# Side-chain preferences of an antibody Fv against an anti-sigma-factor antagonist

A phenylalanine, set beside a tyrosine on a helix, marked the largely helical binding site on this gammaproteobacterial anti-sigma-factor antagonist.

Target sequence: MANIFYISLPERFDFYHHKKFTNDYQKAFLEEDIKHLVLDFSRVLYIDSSALGMMVLLHRKALERQISTAIRGLHGQAEEIINIANMGRLYLVERDV

Starting Fv: VH: QVQLQESGPGLVKPSETLSLTCTVSGFTDDFFLWHWVRQAPGKGLEWLGVILGGELTLYNTPFTSRLTISVDTSKNQFSLKLSSVTAADTAVYYCARQGLGGLEHWGQGTLVTVSS VL: EIVLTQSPDFQSVTPKEKVTITCRASQSVSSALHWYQQKPDQSPKLLIKHASTLESGIPSRFSGSGSGTDFTLTINSLEAEDAATYYCQQNYLLKSTFGQGTKLEIK

Computed backbone of the complex, before any changes:
Amino acid sequence: MANIFYISLPERFDFYHHKKFTNDYQKAFLEEDIKHLVLDFSRVLYIDSSALGMMVLLHRKALERQISTAIRGLHGQAEEIINIANMGRLYLVERDV
Amino acid sequence: QVQLQESGPGLVKPSETLSLTCTVSGFTDDFFLWHWVRQAPGKGLEWLGVILGGELTLYNTPFTSRLTISVDTSKNQFSLKLSSVTAADTAVYYCARQGLGGLEHWGQGTLVTVSS
Amino acid sequence: EIVLTQSPDFQSVTPKEKVTITCRASQSVSSALHWYQQKPDQSPKLLIKHASTLESGIPSRFSGSGSGTDFTLTINSLEAEDAATYYCQQNYLLKSTFGQGTKLEIK
Repeated sequence: MANIFYISLPERFDFYHHKKFTNDYQKAFLEEDIKHLVLDFSRVLYIDSSALGMMVLLHRKALERQISTAIRGLHGQAEEIINIANMGRLYLVERDV
Repeated sequence: QVQLQESGPGLVKPSETLSLTCTVSGFTDDFFLWHWVRQAPGKGLEWLGVILGGELTLYNTPFTSRLTISVDTSKNQFSLKLSSVTAADTAVYYCARQGLGGLEHWGQGTLVTVSS
Repeated sequence: EIVLTQSPDFQSVTPKEKVTITCRASQSVSSALHWYQQKPDQSPKLLIKHASTLESGIPSRFSGSGSGTDFTLTINSLEAEDAATYYCQQNYLLKSTFGQGTKLEIK
């Protein structure tokens, strides 16, 4: 747990979540010894192109800091969008057990 | 100050491949959401596609079989290839960059004429 | 495909008047609707993002409203330099579309 930081996303992951999302991952980058950053999509019902852009930005900032990025809890329309956009090239898509 | 500039041949023969490059300069932004949009003479704007993350592409449905968008991040360039062109592909082609919302930065546009 | 229909296609207007342009989406695009101005022989310029957020550097006489399927661009006290074609654009999910455009001319 000390090496993993979780960010829980809202039902609507869109442009209006931009400030909250930025604050959350900036807090993650302040953690000592962070190695893994996980976006929790378990509540996400809607995602837009702005949110995809925010995820690309986060991945690039995490890569600069040698932090891996992952997604968990994908379902419904958000899972379809993440797959079609091929975000698995940037984020490890975790399976539920 | 992000600046985008399209470059490529202004004349392409029917059945050949239209190839354009957009060079991004002046400001390195944290986003890689790069778009191509075209406008036939006297007509409206037509969205062609977007590339994000260097290799993640989405295309407008009519173009999925003919369109390729690619990026070279080491050169701050992204490219458009449209195969099997006809006179209907004559247009001004714009590259554009999306930040957190709409298309915030646009190139000046380049006219491509498809003619024998 | 999400079709955006603008109204009117064309409008001749007097300076200082209030101008309203509408954009109707064939299905909900939430607030992922953006407005552009294009003058002859120029690239489009972003005016309004996410239905109502004014882009930096755009005069405050421009405003946008709406969500879901019905959106409005308003120009309060039109100026001569506002003669242009205006487009709405949605980018709700994967694929974007533009409205057909609205041309404003000065009387």

All structures and effects on binding described here were computed, and none was measured at the bench. Each candidate was built from, and compared with, the best design so far, termed the reference. Binder residues carry the label VH or VL and are numbered sequentially along each chain, without an antibody numbering scheme.

## 1. VH Leu52Asn

Binding after VH Leu52Asn was predicted to be reduced. This CDR-H2 leucine had only grazed target Val56. The asparagine variant could not be placed reliably, so its contacts offered no explanation.

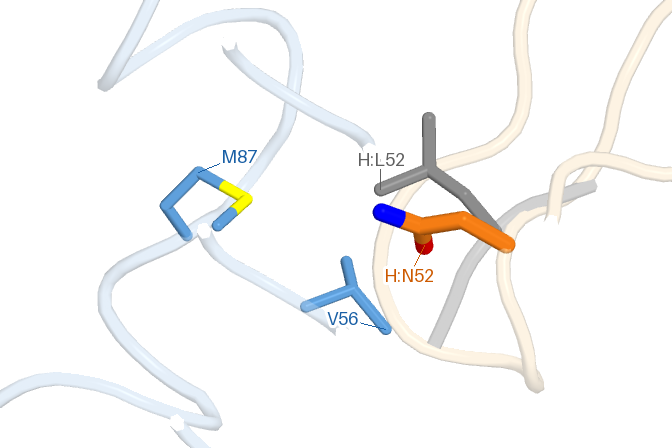
VH Leu52Asn is overlaid on the earlier pose, with the old side chain gray, the new one orange, and target Val56 and Met87 blue. The close-ups each come from a single predicted structure, whose polar contacts are dashed; the text counts only contacts that most of the models share.

## 2. VH Phe31Asp and VL Tyr92Trp

Next to the reference, the candidate with VH Phe31Asp and VL Tyr92Trp was modelled to bind about equally well. In CDR-H1, the phenylalanine had rested on target Gly53 and Met54, whereas aspartate found no lasting partner. In CDR-L3, tryptophan packed against target Tyr46, Ile47 and Asp48, which tyrosine had merely brushed. A loss and a gain may have cancelled, and neither change was kept.

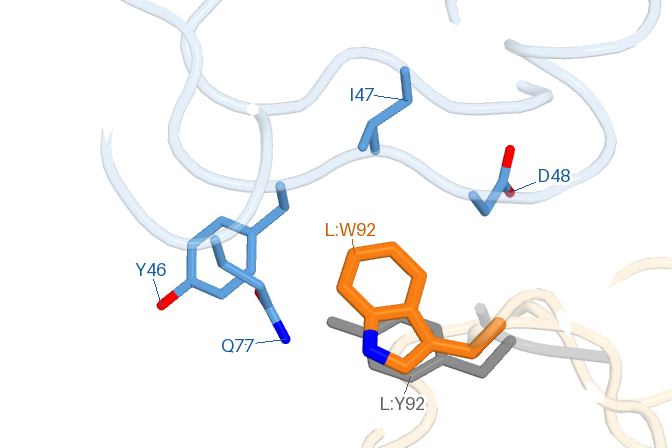
VL Tyr92Trp is shown with target Tyr46, Ile47 and Asp48.

## 3. VL Leu94Phe

Carrying VL Leu94Phe, the Fv was expected to bind like the reference. A marginal CDR-L3 contact with target Ile81 disappeared, while the backbone of VH Gly53 gained a hydrogen bond to target Arg60. The ring itself made no stable contact, and leucine stayed.

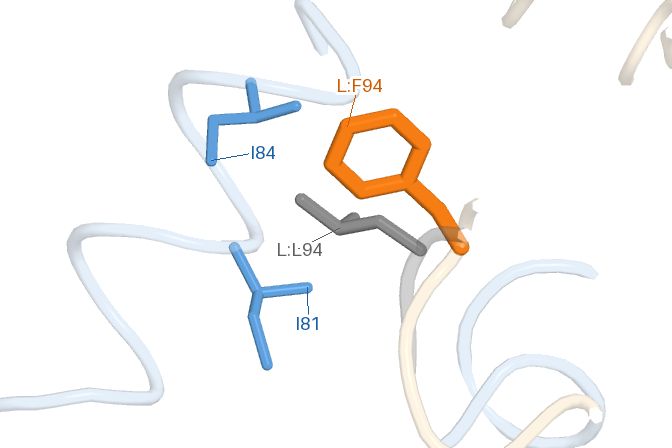
VL Leu94Phe is shown with target Ile81 and Ile84.

## 4. VH Leu52Ile

VH Leu52Ile raised the predicted affinity and became the reference. Where leucine had skimmed target Val56, isoleucine packed against the target's own Leu52, and the VH Gly53 backbone bonded to target Arg60. Branching closer to the backbone probably suited this aliphatic patch.

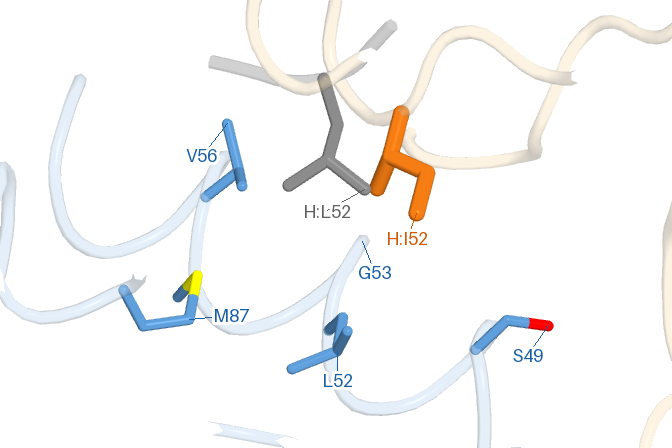
VH Leu52Ile is shown with target Ser49, Leu52 and Val56.

## 5. VH Gly99Val and VL Tyr92Ser

After VH Gly99Val and VL Tyr92Ser, computed binding was essentially unchanged. The CDR-H3 valine preserved a backbone hydrogen bond to target Ser50 and added contact with Phe15. The serine gave up tyrosine's packing against target Tyr46 and scarcely reached Gln77 and Ile81. Their effects could not be separated, and the pair was set aside.

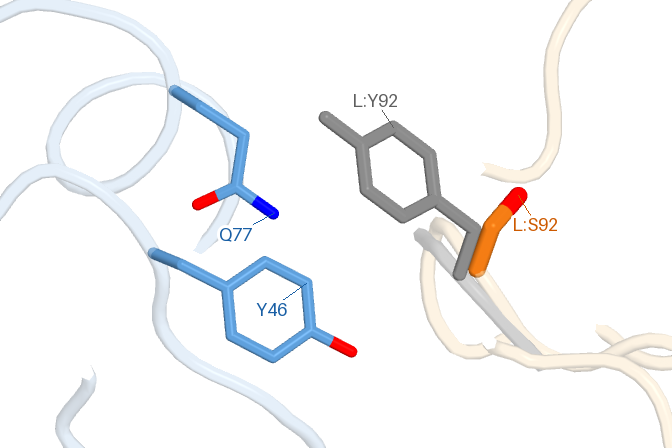
VL Tyr92Ser is shown with target Tyr46 and Gln77.

## 6. VH Leu100Asp

Compared with the reference, the VH Leu100Asp candidate was predicted to bind better, and it was adopted. The CDR-H3 leucine had lain against target Phe15; aspartate contacted both Phe15 and Tyr16 and hydrogen-bonded to the latter. A carboxylate is a good acceptor, which plausibly explained the gain. Elsewhere, VH Leu33 met target Ser50, and VH Glu55 met target Val56.

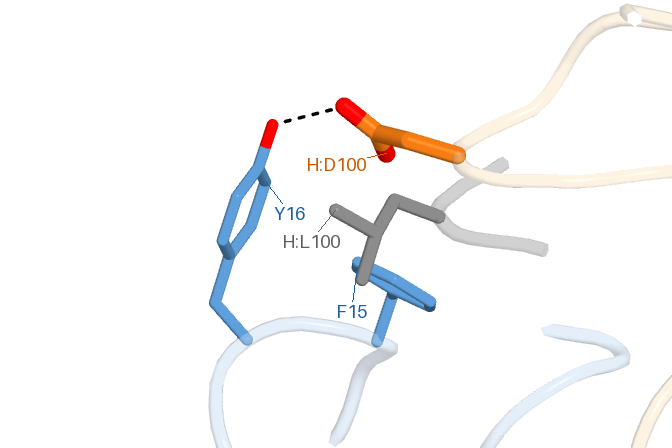
VH Leu100Asp is shown with target Phe15 and Tyr16.

## 7. VL Leu93Trp

With VL Leu93Trp, the Fv was modelled to bind much like the reference. Packing at this CDR-L3 position shifted from target Glu80 and Ile81 to Gln77 and Glu80, and VH Leu58 settled against target Ile84. The larger side chain apparently traded comparable contacts and was not retained.

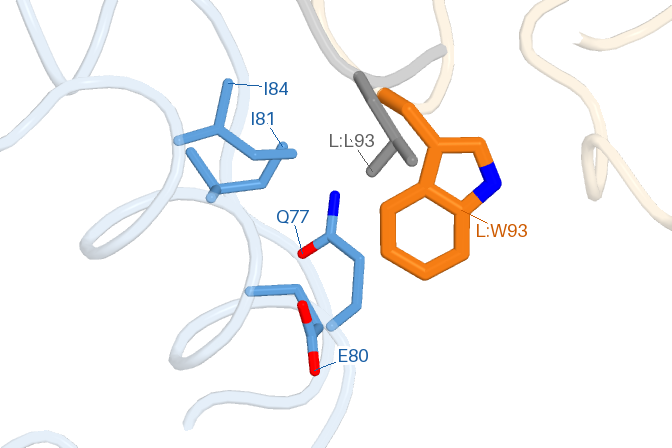
VL Leu93Trp is shown with target Gln77, Glu80 and Ile81.

## 8. VL Leu93His

VL Leu93His lowered the predicted affinity and was dropped. Histidine still touched target Ile81 but replaced packing against Glu80 with a hydrogen bond. Since leucine and tryptophan fared alike, nonpolar surface may have been worth more here than a bond formed in competition with water.

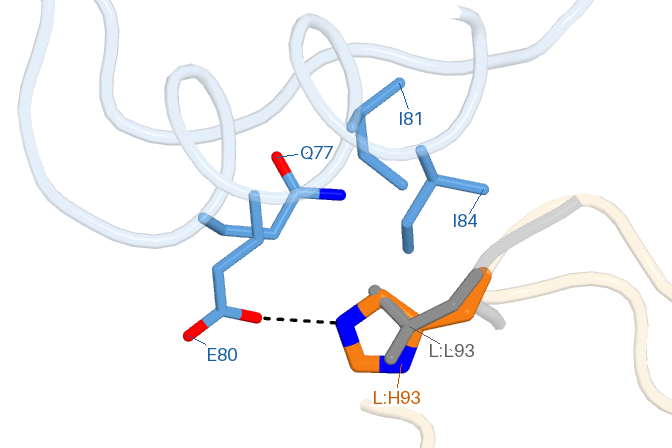
VL Leu93His is shown with target Glu80 and Ile81.

## 9. VH Leu58Phe

Binding after VH Leu58Phe was predicted to stay about level. This CDR-H2 leucine had lightly touched target Ile84; phenylalanine lay against Ala85, and VH Ile52 gained contact with target Ser49. The extra packing brought no evident benefit, so the reference stood.

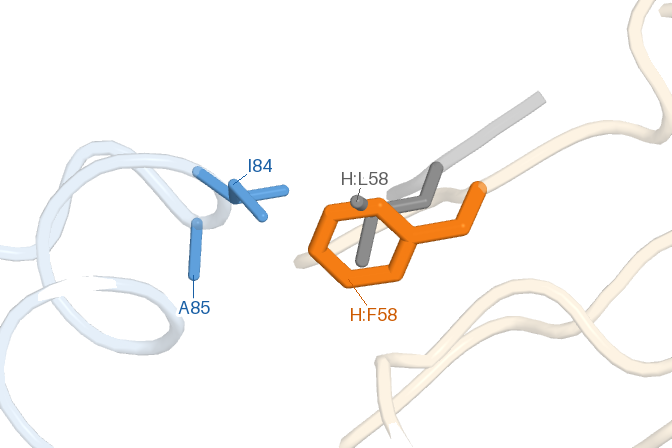
VH Leu58Phe is shown with target Ile84 and Ala85.

## 10. VL Tyr92Pro

Against the reference, the VL Tyr92Pro candidate was computed to bind far worse and was rejected. Both residues only skirted target Gln77 and Ile81, although VH Leu33 lost contact with target Ser50. Because tryptophan and serine had been tolerated in paired changes, proline's constrained backbone may have distorted CDR-L3.

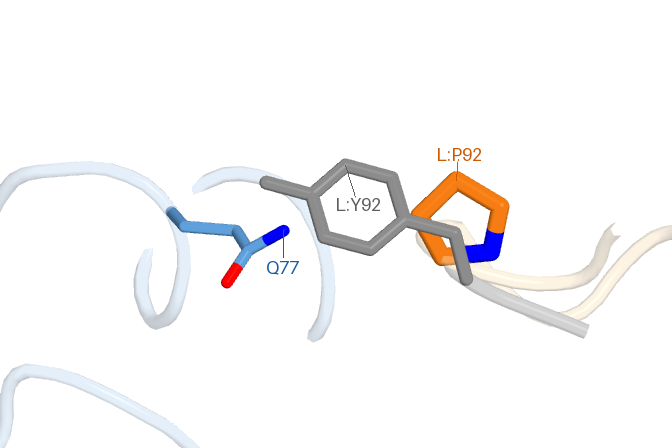
VL Tyr92Pro is shown with target Gln77.

## 11. VH Leu33Pro

Carrying VH Leu33Pro, the Fv was predicted to bind better than the reference, which it replaced. Proline packed against target Ser49 and Ser50, just as leucine had. The new contacts came from its CDR-H1 neighbours: VH Phe31 reached target Phe15 and Ser50, and VH Phe32 reached target Phe15. A more compact residue perhaps let the loop sit closer.

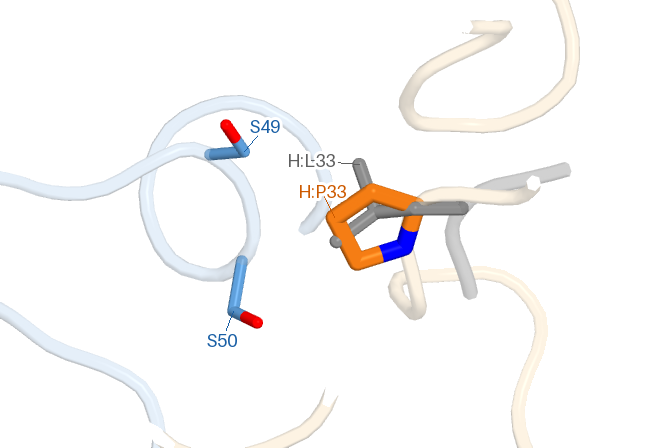
VH Leu33Pro is shown with target Ser49 and Ser50.

## 12. VH Pro33Gly

VH Pro33Gly left the modelled affinity about the same, so proline stayed. Glycine lost the packing against both target serines, but hydrogen bonds formed from VH Gln98 to target Ser49, the VH Gly99 backbone to target Ser50, and the VL Tyr92 backbone to target Gln77. The tie suggested that removing leucine's bulk had mattered more than proline's rigidity.

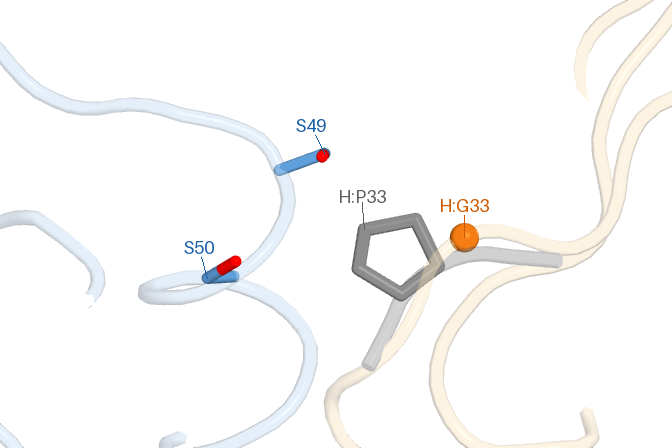
VH Pro33Gly is shown with target Ser49 and Ser50.

## 13. VH Leu56Trp

After VH Leu56Trp, predicted binding fell sharply, and the change was discarded. The CDR-H2 leucine had fitted against target Val56 and Met87, whereas tryptophan lay on Ala85. Although VH Gln98 bonded to target Ser49, VH Glu55 lost its salt bridge to target Arg60, and VH Phe31 left target Ser50. The indole was probably too large for leucine's place.

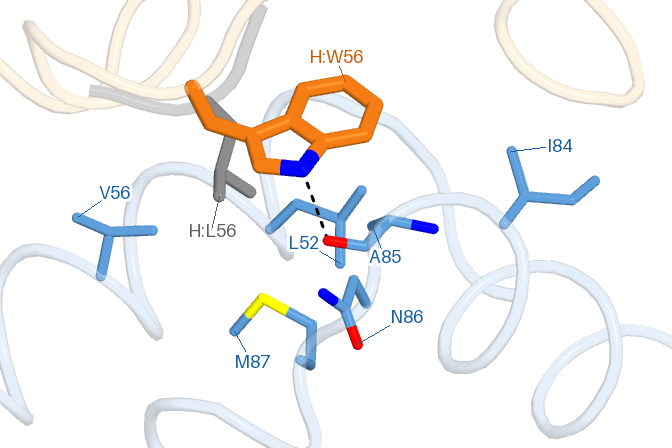
VH Leu56Trp is shown with target Val56, Ala85 and Met87.

## 14. VL Leu94Trp

Next to the reference, the VL Leu94Trp candidate was expected to bind far worse and was not kept. By this stage, leucine packed against target Ser49, Leu52 and Ile81; tryptophan reached Ile84 instead. VL Leu93 lost target Glu80 and Ile84, and a bond from VH Gln98 to target Ser49 did not compensate. Crowding seemed likely, although the smaller phenylalanine had been tolerated when this position was less engaged.

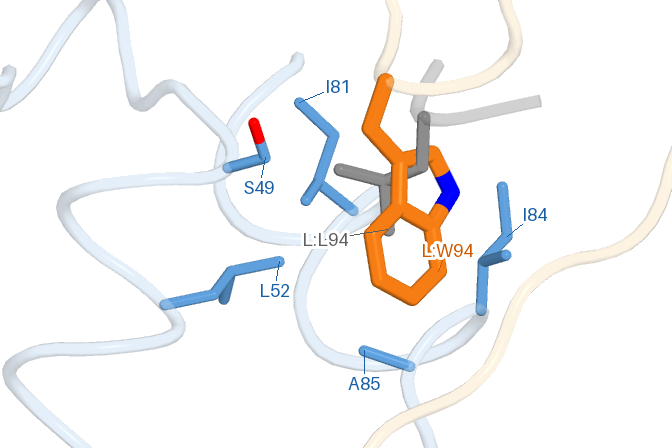
VL Leu94Trp is shown with target Ser49, Leu52, Ile81 and Ile84.

## 15. VL Leu94Asn

With VL Leu94Asn, the Fv was predicted to bind worse than the reference, and leucine again stayed. Asparagine contacted target Asp48 and Ser49, hydrogen-bonding to the serine's backbone and side chain, but abandoned target Leu52 and Ile81. The polar bonds apparently did not repay the lost hydrophobic packing.

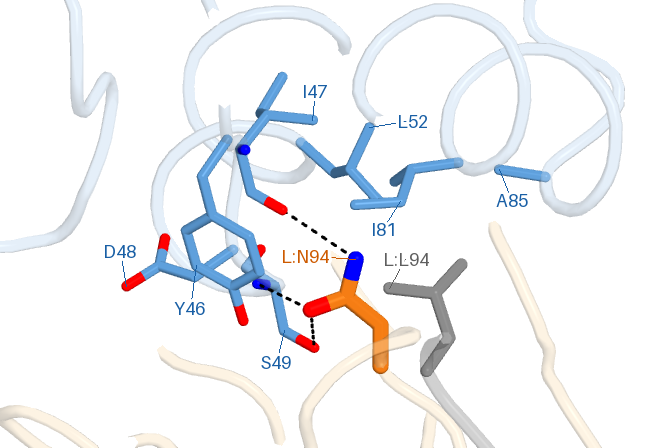
VL Leu94Asn is shown with target Asp48, Ser49, Leu52 and Ile81.

## 16. VH Phe31His

VH Phe31His kept the computed affinity roughly unchanged and was not adopted. Histidine held on to target Gly53 and Met54 but lost Phe15, His18 and Ser50. The contacts did not reveal why this smaller footprint sufficed.

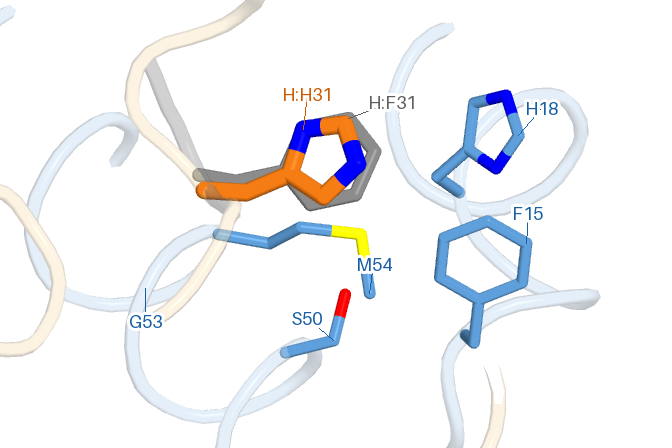
VH Phe31His is shown with target Phe15, His18, Ser50, Gly53 and Met54.

## 17. VH Phe32Leu and VL Tyr92Ala

Binding after VH Phe32Leu and VL Tyr92Ala was predicted to improve, and both were kept. Leucine maintained the contact with target Phe15, while alanine gave up target Gln77 and only brushed Ile81. VH Gln98 gained a hydrogen bond to target Ser49, though it had done so in poorer candidates too. Smaller side chains may have eased the fit, but neither change could be credited alone.

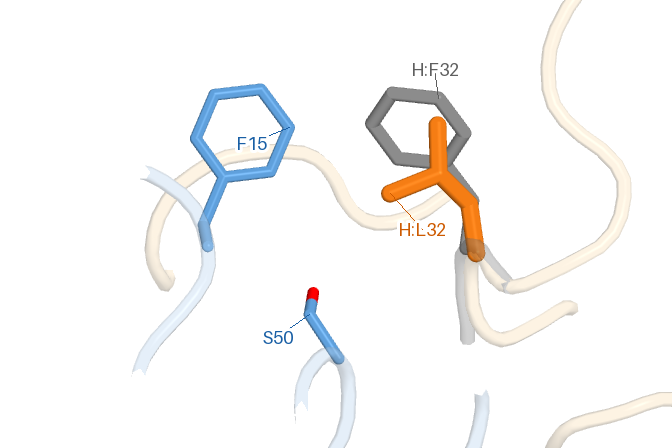
VH Phe32Leu is shown with target Phe15 and Ser50.

## The resulting design and the target's preferences

Candidate 17 was the best overall and was predicted to bind far better than the start, with a confidently modelled interface. It combined VH Phe32Leu, Leu33Pro, Leu52Ile and Leu100Asp with VL Tyr92Ala.

Final Fv: VH: QVQLQESGPGLVKPSETLSLTCTVSGFTDDFLPWHWVRQAPGKGLEWLGVIIGGELTLYNTPFTSRLTISVDTSKNQFSLKLSSVTAADTAVYYCARQGDGGLEHWGQGTLVTVSS VL: EIVLTQSPDFQSVTPKEKVTITCRASQSVSSALHWYQQKPDQSPKLLIKHASTLESGIPSRFSGSGSGTDFTLTINSLEAEDAATYYCQQNALLKSTFGQGTKLEIK

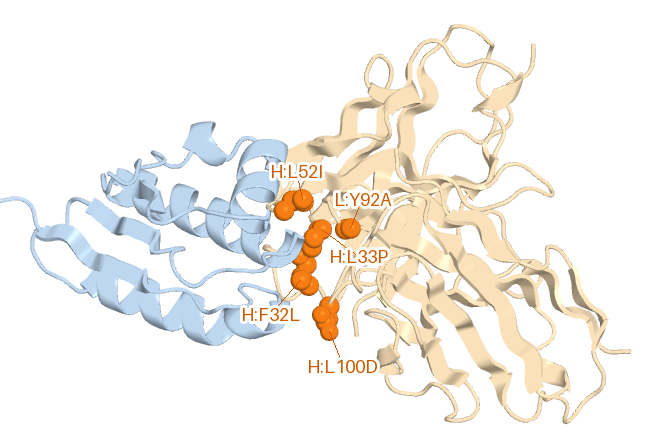
The final complex is shown with the target pale blue, the binder pale orange, and side chains that differ from the start as orange spheres.

Around target Phe15 and Tyr16, the predictions favored a hydrogen-bonding aspartate at VH 100, despite the like charge of nearby target Asp48. VH Phe31 and VH Leu32 also covered target Phe15, though histidine served about as well at VH 31. Beside target Ser49 and Ser50, proline or glycine suited VH 33. VH Glu55 formed salt bridges with target Arg60 and Arg89, but was never varied.

On the hydrophobic helical surface, the predictions favored medium-sized aliphatic side chains: isoleucine at VH 52 against target Leu52, leucine at VH 56 against target Val56 and Met87, and leucine at VL 94 against target Leu52 and Ile81. VL 93 accepted leucine or tryptophan. The predictions disfavored asparagine at VH 52 or VL 94 and histidine at VL 93, and, most strongly, tryptophan at VH 56 or VL 94 and proline at VL 92.